User: The target is methionine--tRNA ligase: MTGARAGRRDNGDRRRNHDQDPRSPDVITIDDVARLDLRVGTVRSARHHPDADRLLVLEVDLGEGEPRQLVAGIKTWYTPEGLVGRQVVVVANLQPATLRGVESRGMLLAVEDASGVCVLAPERPVAPGSKVR

The starting minibinder is: EEEEEEEEERKRLLREVRKIKREDGVKAKIEPNPNNPDYYYVAFKTKDGEYYLQFPKSWLKEVLEILEQ

Predicted structure:
């Protein structure tokens, strides 16, 4: 005899049980996508990270009146000279992090293939802070 | 878009240039940015590496004034 509190149901999230299925990656909704603040920014300054061999420190104009500091592990493929003035795609609502003592208030998006790392950029110049949709 | 927003960006850029210039042993040069023809950058060589800052051509005199101080 099974009571009302049989282990078939819990007060938690039923989706958590389905997350254990190795065959099914999680499907997200349009509302999940809307939680991301993805923007195009223009690199206003770029420099080597003082304490890390693979990191660059960027100040990126996201149309917010003041550029944002980002830290990116792309030194192997990019120089400060090659980045300054370039447009990039940024996750602007990422929780800030500190990487080797330097704060990063977002994440630059890039792809990696057999040739190395390539930053994402708009196909043509757009206004700094333009929203990705 | 507004003249006030451009003025704030200019002041911020000039403040950063002054800050970096005050570091010991810093060398600086200004060049046109070949990838952005309406812009220059100032390139600093610091003890920690290179530091590049882009600015519009219209600010060139002000950046030069700071570097010459």
């Amino acid at each position: 005899m099974t009571g009302a509190r049989a282990g078939r149901r819990d007060n938690g999230d039923r989706r958590r049980n389905h997350d254990q299925d190795p065959r099914s990656p999680d499907v997200i909704t349009i509302d999940d996508v809307a939680r991301l603040d993805l923007r195009v920014g223009t690199v206003r300054s770029a420099r080597h990270h003082p304490d890390a061999d693979r990191l660059l420190v960027l100040e990126v104009d996201l149309g917010e009146g003041e550029p944002r500091q980002l830290v990116a592990g792309i030194k192997t493929w990019y120089t400060p000279e090659g980045l300054v003035g370039r447009q990039v795609v940024v996750v602007a609502n990422l929780q800030p992090a500190t990487l080797r003592g330097v704060e990063s208030r977002g994440m630059l998006l890039a792809v990696e293939d057999a040739s190395g790392v390539c930053v994402l950029a708009p196909e043509r110049p757009v206004a700094p802070g333009s929203k990705v949709r | 878009e507004e003249e006030e927003e451009e003025e704030e960006e200019r002041k911020r850029l000039l403040r950063e240039v002054r800050k970096i210039k005050r570091e010991d042993g810093v060398k600086a040069k200004i060049e046109p940015n070949p990838n952005n023809p309406d812009y220059y950058y100032v390139a600093f060589k610091t003890k920690d590496g290179e530091y590049y800052l882009q600015f519009p051509k219209s600010w060139l005199k002000e950046v030069l004034e700071i570097l010459e101080q």

Advisor: The structures and effects discussed here come from a structural model, so they are plausible predictions that no measurement has verified.

User: The first variant makes the binder swaps G49->V, E50->M and Q54->L. G49 grazes target H48, while E50 and Q54 form backbone hydrogen bonds with target H48 and R44. Which is predicted to bind more tightly, variant or starting design?

Advisor: The starting design, by far, so it remains the current lead. The variant has no reliable placement on the target. Valine may strain a loop that needs glycine's flexibility, but no swap is isolated.

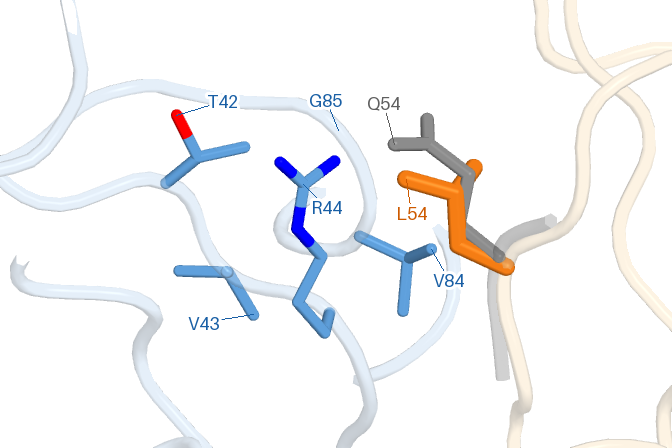
Q54->L near target R44, V84 and G85, with the old side chain gray, the new one orange and target residues blue. The close-ups each come from a single predicted structure, whose polar contacts are dashed; the discussion ignores those that don't recur across predictions.

User: Next come R12->T, Y52->N and L53->S. R12 contacts target G65, E66 and P67, and L53 touches target S45. Y52 pairs with target A46's backbone and rests on P80, E81 and V84. How would the interaction change?

Advisor: It would likely weaken, and the binding arrangement becomes uncertain. Smaller polar side chains may give up useful nonpolar contact.

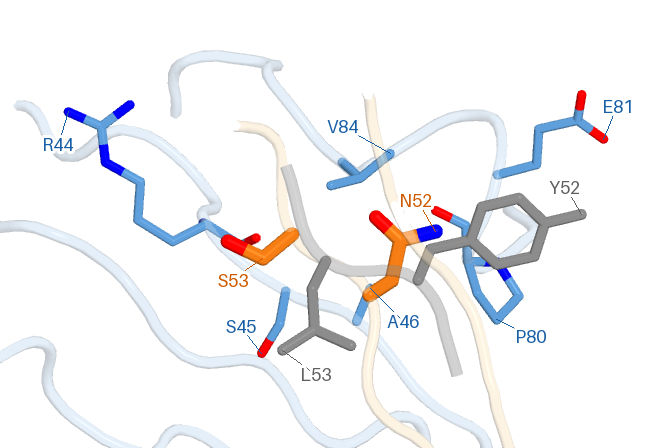
Y52->N and L53->S overlaid on the earlier pose, near target S45, A46, P80 and V84.

User: Identify the impact of Y41->W, L53->Y and Q54->H. Y41 hydrogen-bonds to target E81 and touches V84, while L53 and Q54 lie along target S45 and R44.

Advisor: Predicted binding strength drops sharply, with no dependable pose. The new rings may crowd the interface, though their effects cannot be separated.

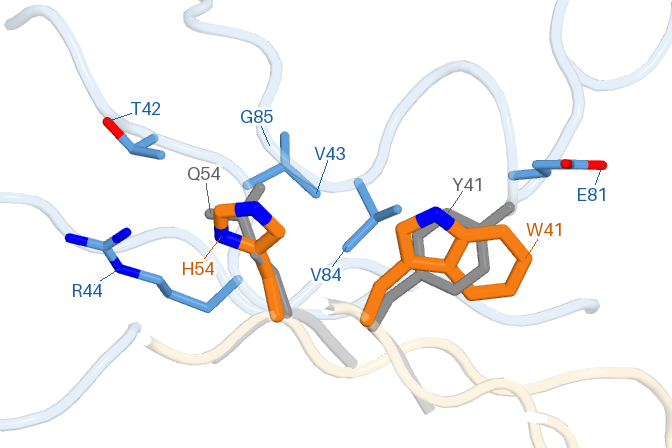
Q54->H and Y41->W overlaid on the earlier pose, near target R44, E81 and V84.

User: Are D48->E, E50->A and Y51->R neutral together? D48 touches target P50, E50 bonds to target H48, and Y51 lies against target S45 and R47.

Advisor: No, they are predicted to be very detrimental, and the model cannot settle on a complex. One possible cause is repulsion between the new arginine and target R47.

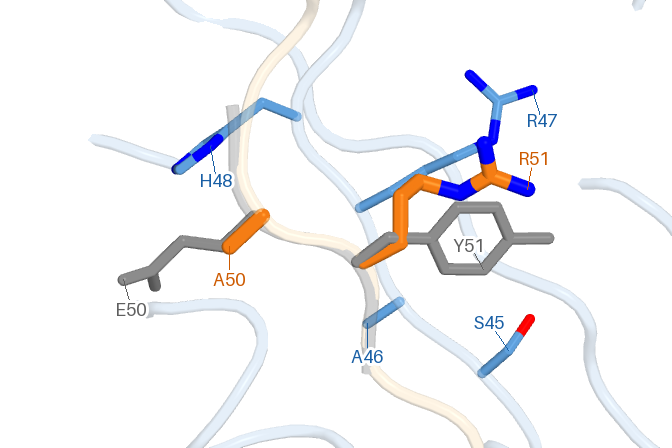
E50->A and Y51->R overlaid on the earlier pose, near target S45, R47 and H48.

User: Take R12->A, N33->P and Q54->P. The old residues hydrogen-bond to the backbone of target G65, V84 and R44, respectively. Does this variant or the current lead bind more tightly?

Advisor: The lead, by a wide predicted margin. The variant finds no convincing pose. Proline lacks the backbone NH used in strand pairing, which makes P54 a suspect, though the other swaps also remove hydrogen-bonding groups.

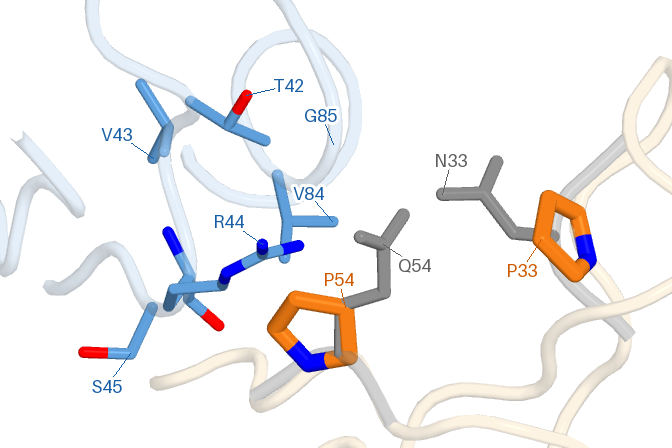
Q54->P and N33->P overlaid on the earlier pose, near target R44, V84 and G85.

User: How would K45->D change the interaction? K45, in the binder's second strand, makes no lasting target contact.

Advisor: It is predicted to weaken it greatly, leaving the pose unresolved. Contacts do not explain this. Aspartate reverses the charge and is a poor strand former, so the binder's own fold may suffer.

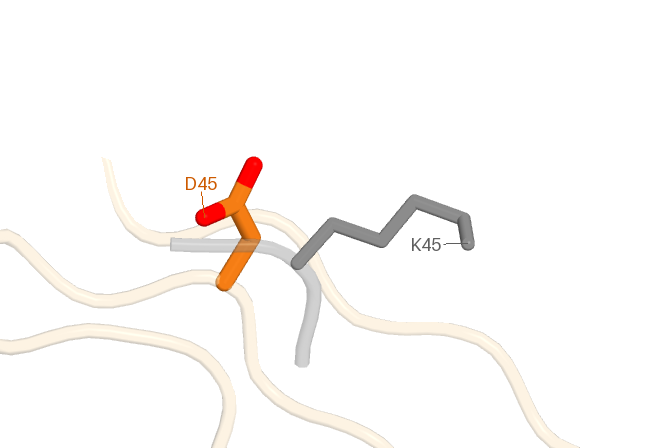
K45->D, with no target residue close enough to be drawn.

User: What is the impact of Y52->V alone? The tyrosine pairs with target A46 and covers target P80, E81 and V84.

Advisor: Predicted binding strength increases, and this becomes the current lead. V52 keeps all those contacts. Binder K29 gains a salt bridge with target E81, and binder E50 shifts its packing from target H48 to P80, nearing the like-charged E81. Compact, strand-favoring valine may let the surfaces settle together.

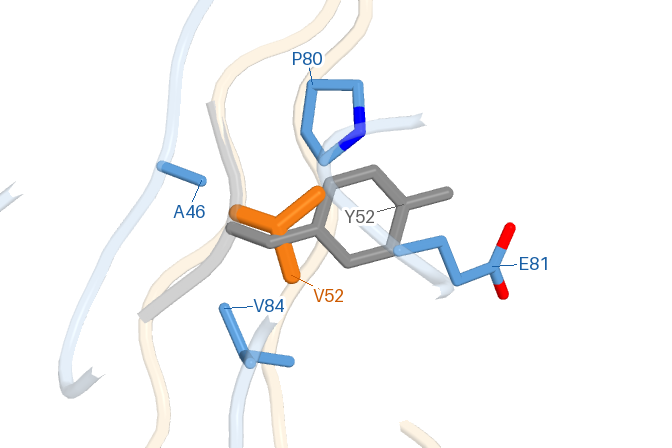
Y52->V among target A46, P80, E81 and V84.

User: Is the combination E5->Q, D48->G and V52->A neutral? E5 skims target G65, D48 touches target P50, and V52 sits on target P80, E81 and V84.

Advisor: Yes, it is predicted to be about neutral, so the lead stays. Q5 hydrogen-bonds to target G65, G48 loses target P50, and A52 keeps its backbone pairing and two packing partners, while binder A43 picks up target E81. Gains and losses may cancel.

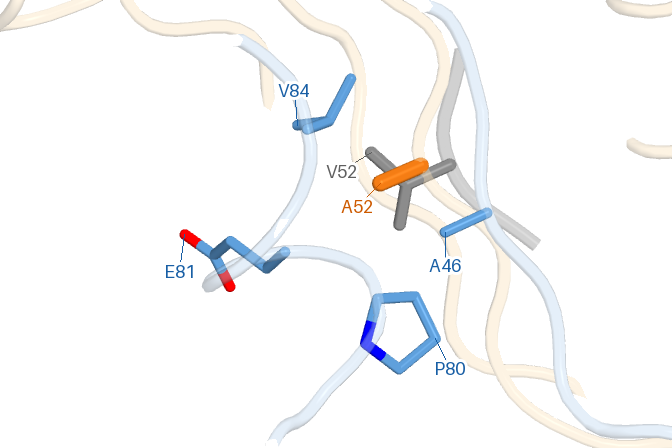
V52->A beside target A46, P80, E81 and V84.

User: Now V52->H replaces the valine resting on target P80, E81 and V84. Which binds more tightly, this variant or the lead?

Advisor: The lead is strongly favored in the prediction, and the variant has no trustworthy pose. Histidine's polar ring may suit this largely nonpolar patch poorly. Size alone is an unlikely explanation, since tyrosine can sit here.

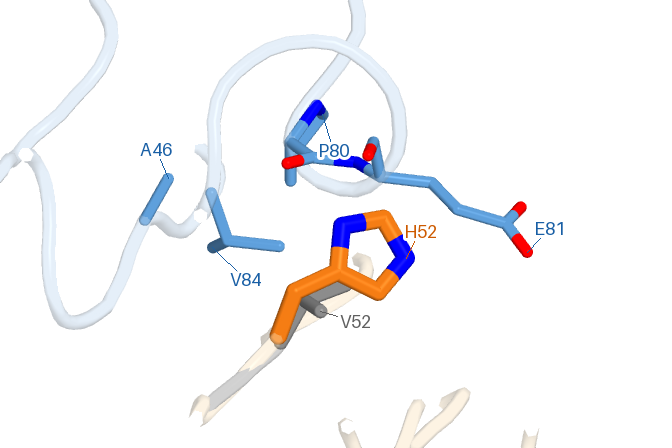
V52->H overlaid on the earlier pose, near target A46, P80, E81 and V84.

User: How would L13->F, P34->K and Q54->L change things? L13 and P34 have no steady target contact. Q54 pairs with target R44 and hydrogen-bonds to target G85's backbone.

Advisor: They are predicted to strengthen the interaction, and all three enter the current lead. L54 keeps the pairing and trades the G85 bond for packing on target R44, V84 and G85. Binder N35 also gains contacts with target V84 and G85. F13 and K34 stay off the target, so leucine's nonpolar contact is a plausible but unproven cause. The first variant also contains L54, suggesting that its trouble lies in the accompanying swaps.

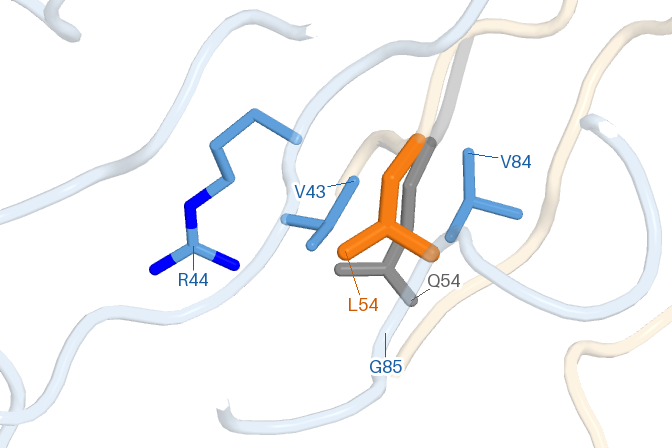
Q54->L beside target V43, R44, V84 and G85.

User: Identify the impact of V52->I, which adds one carbon to the side chain facing target P80, E81 and V84.

Advisor: Predicted binding strength decreases greatly. I52 retains valine's contacts, but binder K29 loses its salt bridge with target E81, and binder D48 and E50 come off target P50 and P80. Isoleucine's shape may push its neighbors away, though the contacts only partly explain so large a drop.

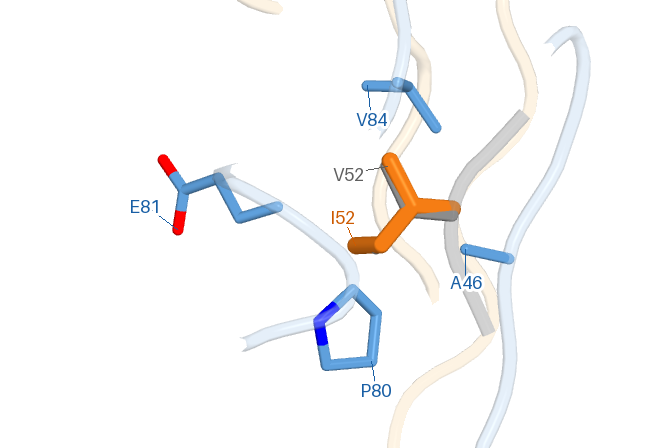
V52->I among target A46, P80, E81 and V84.

User: Are N33->T, Y41->H and G49->N neutral? N33 hydrogen-bonds to target V84, Y41 contacts target E81 and V84, and G49 brushes target H48.

Advisor: No, the predicted harm is large, and no clear pose emerges. Threonine may be too short to make asparagine's bond, but any of the three could be responsible.

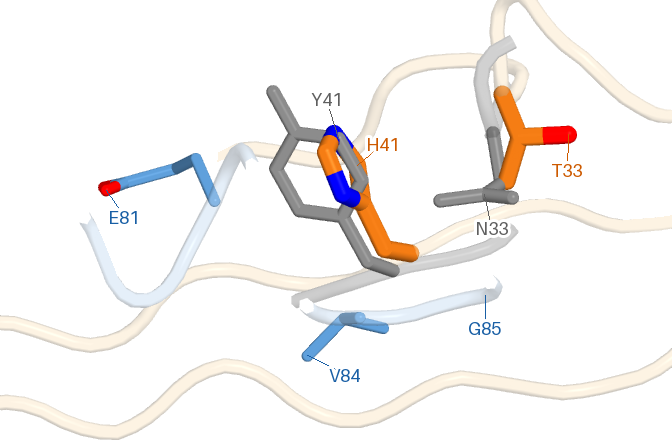
Y41->H and N33->T near target E81, V84 and G85.

User: Consider E16->R, E31->K and Y41->V. E16 has no stable target contact, E31 sits near the like-charged target E81, and Y41 hydrogen-bonds to that glutamate and touches target V84. Is the variant or the lead the tighter binder?

Advisor: The variant is, in the prediction, and it becomes the current lead. R16 forms a salt bridge with target E59, and K31 forms one with target E81, replacing binder K29's. V41 keeps only the contact with target V84, and binder L53 leaves target S45. Better charge matching probably helps, though no single swap can take the credit.

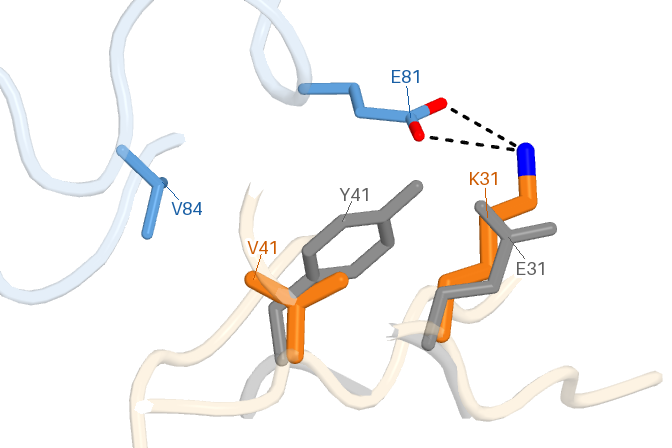
Y41->V and E31->K beside target E81 and V84.

User: How would N33->Q, which lengthens the side chain bonded to target V84's backbone, change the interaction?

Advisor: It is expected to weaken it. Q33 loses the bond and only grazes target V84 and G85. Binder K31 and L54 also lose some packing, although binder L53 regains target S45. The bond seems to need asparagine's exact reach.

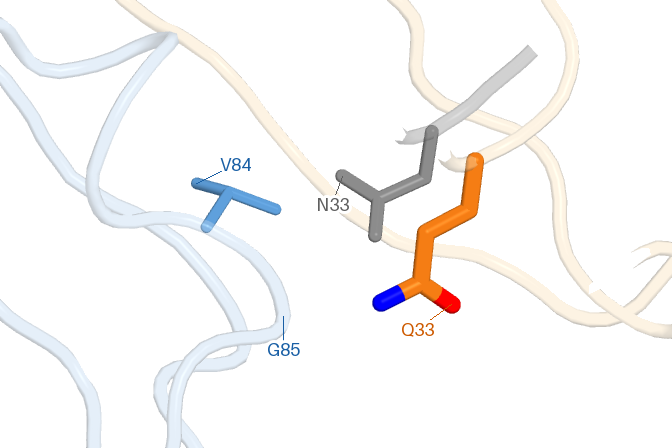
N33->Q near target V84 and G85.

User: What is the impact of G49->L, V52->N and L54->E? G49 lightly touches target H48, while V52 and L54 pair with target A46 and R44 and flank target V84.

Advisor: Predicted binding strength falls steeply, and the binder's placement is uncertain. Polar groups around target V84 may be costly, as may losing the loop's glycine.

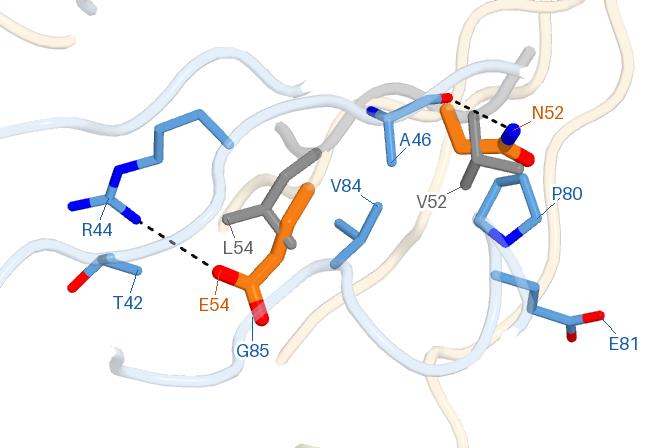
V52->N and L54->E near target R44, A46, P80 and V84.

User: Is E9->S neutral? In the current lead, E9 forms a salt bridge with target R44.

Advisor: Yes, it is predicted to be roughly neutral, and the lead is kept. S9 makes no steady contact, while binder L53 touches target S45 again. The bridge apparently contributes little, perhaps because water competes for both charges.

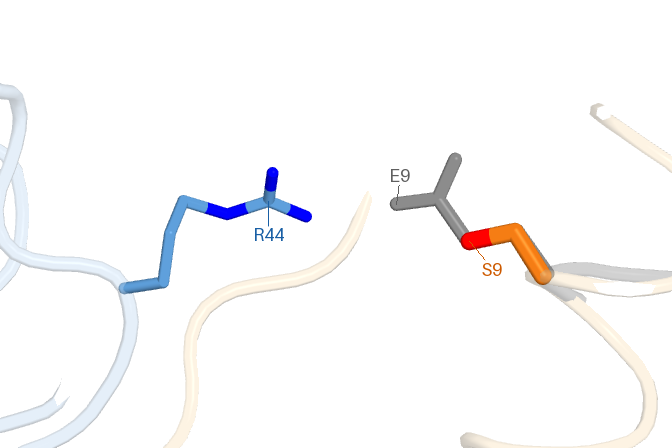
E9->S near target R44.

User: N35->I replaces a residue that hydrogen-bonds to the backbone of target G82 and V84 and touches G85. Which version binds more tightly?

Advisor: Neither, as they look equivalent in the model, so N35 stays. I35 loses the bonds but lies against target G85 and R86, which may compensate.

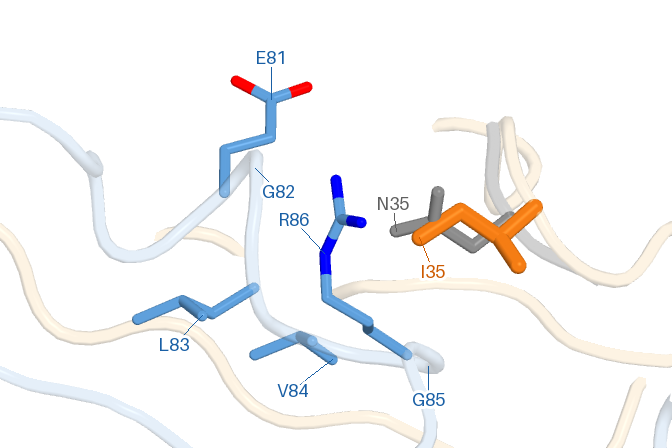
N35->I near target G82, V84, G85 and R86.

User: How would E9->R, reversing the charge paired with target R44, change the interaction?

Advisor: It likely wouldn't change it, and the lead stands. R9 only skims target G65 and E66. As with serine, the bridge appears dispensable.

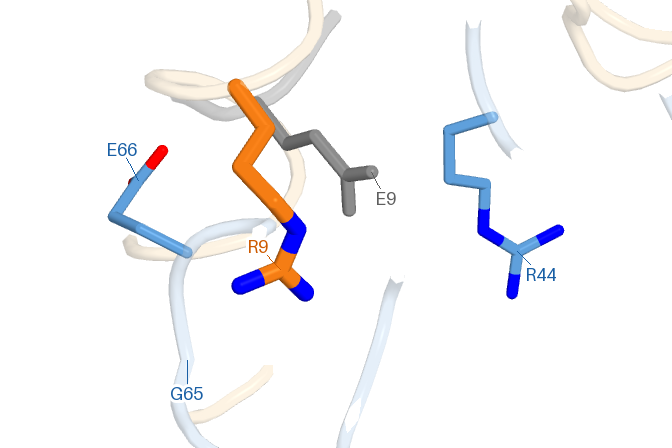
E9->R near target R44, G65 and E66.

User: Which design is best overall, and what does this target want from a binder?

Advisor: The best carries L13->F, E16->R, E31->K, P34->K, Y41->V, Y52->V and Q54->L. It has a confidently modelled interface and is predicted to bind far better than the start: EEEEEEEEERKRFLRRVRKIKREDGVKAKIKPNKNNPDYYVVAFKTKDGEYVLLFPKSWLKEVLEILEQ

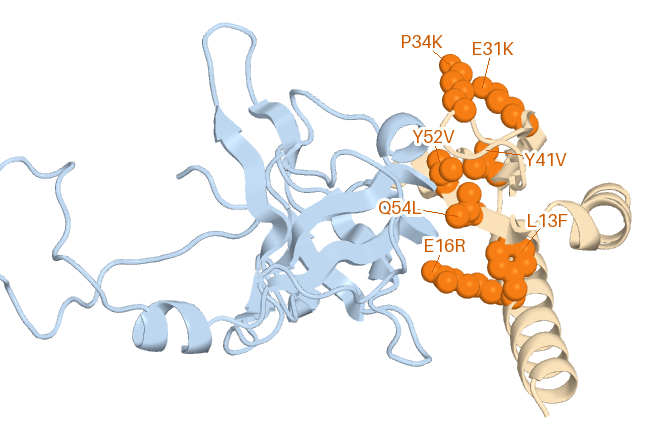
The final complex, with the target pale blue, the binder pale orange and side chains changed from the start as orange spheres.

The predictions favor a binder strand whose positions 50, 52 and 54 pair with the backbone of target H48, A46 and R44. Valine suits binder position 52, facing target P80 and V84, and alanine seems tolerated. The best design also places L54 and V41 against target V84, and positive K31 and R16 opposite target E81 and E59, though these arrive in groups of swaps. Asparagine is favored at binder position 33 for its bond to target V84's backbone, while positions 9 and 35 are more forgiving.

The predictions argue against isoleucine or histidine at binder position 52, glutamine at 33 and aspartate at 45. With less certainty, since the evidence comes from combined swaps, they also discourage replacing binder G49 or putting proline or further polar side chains into the pairing strand.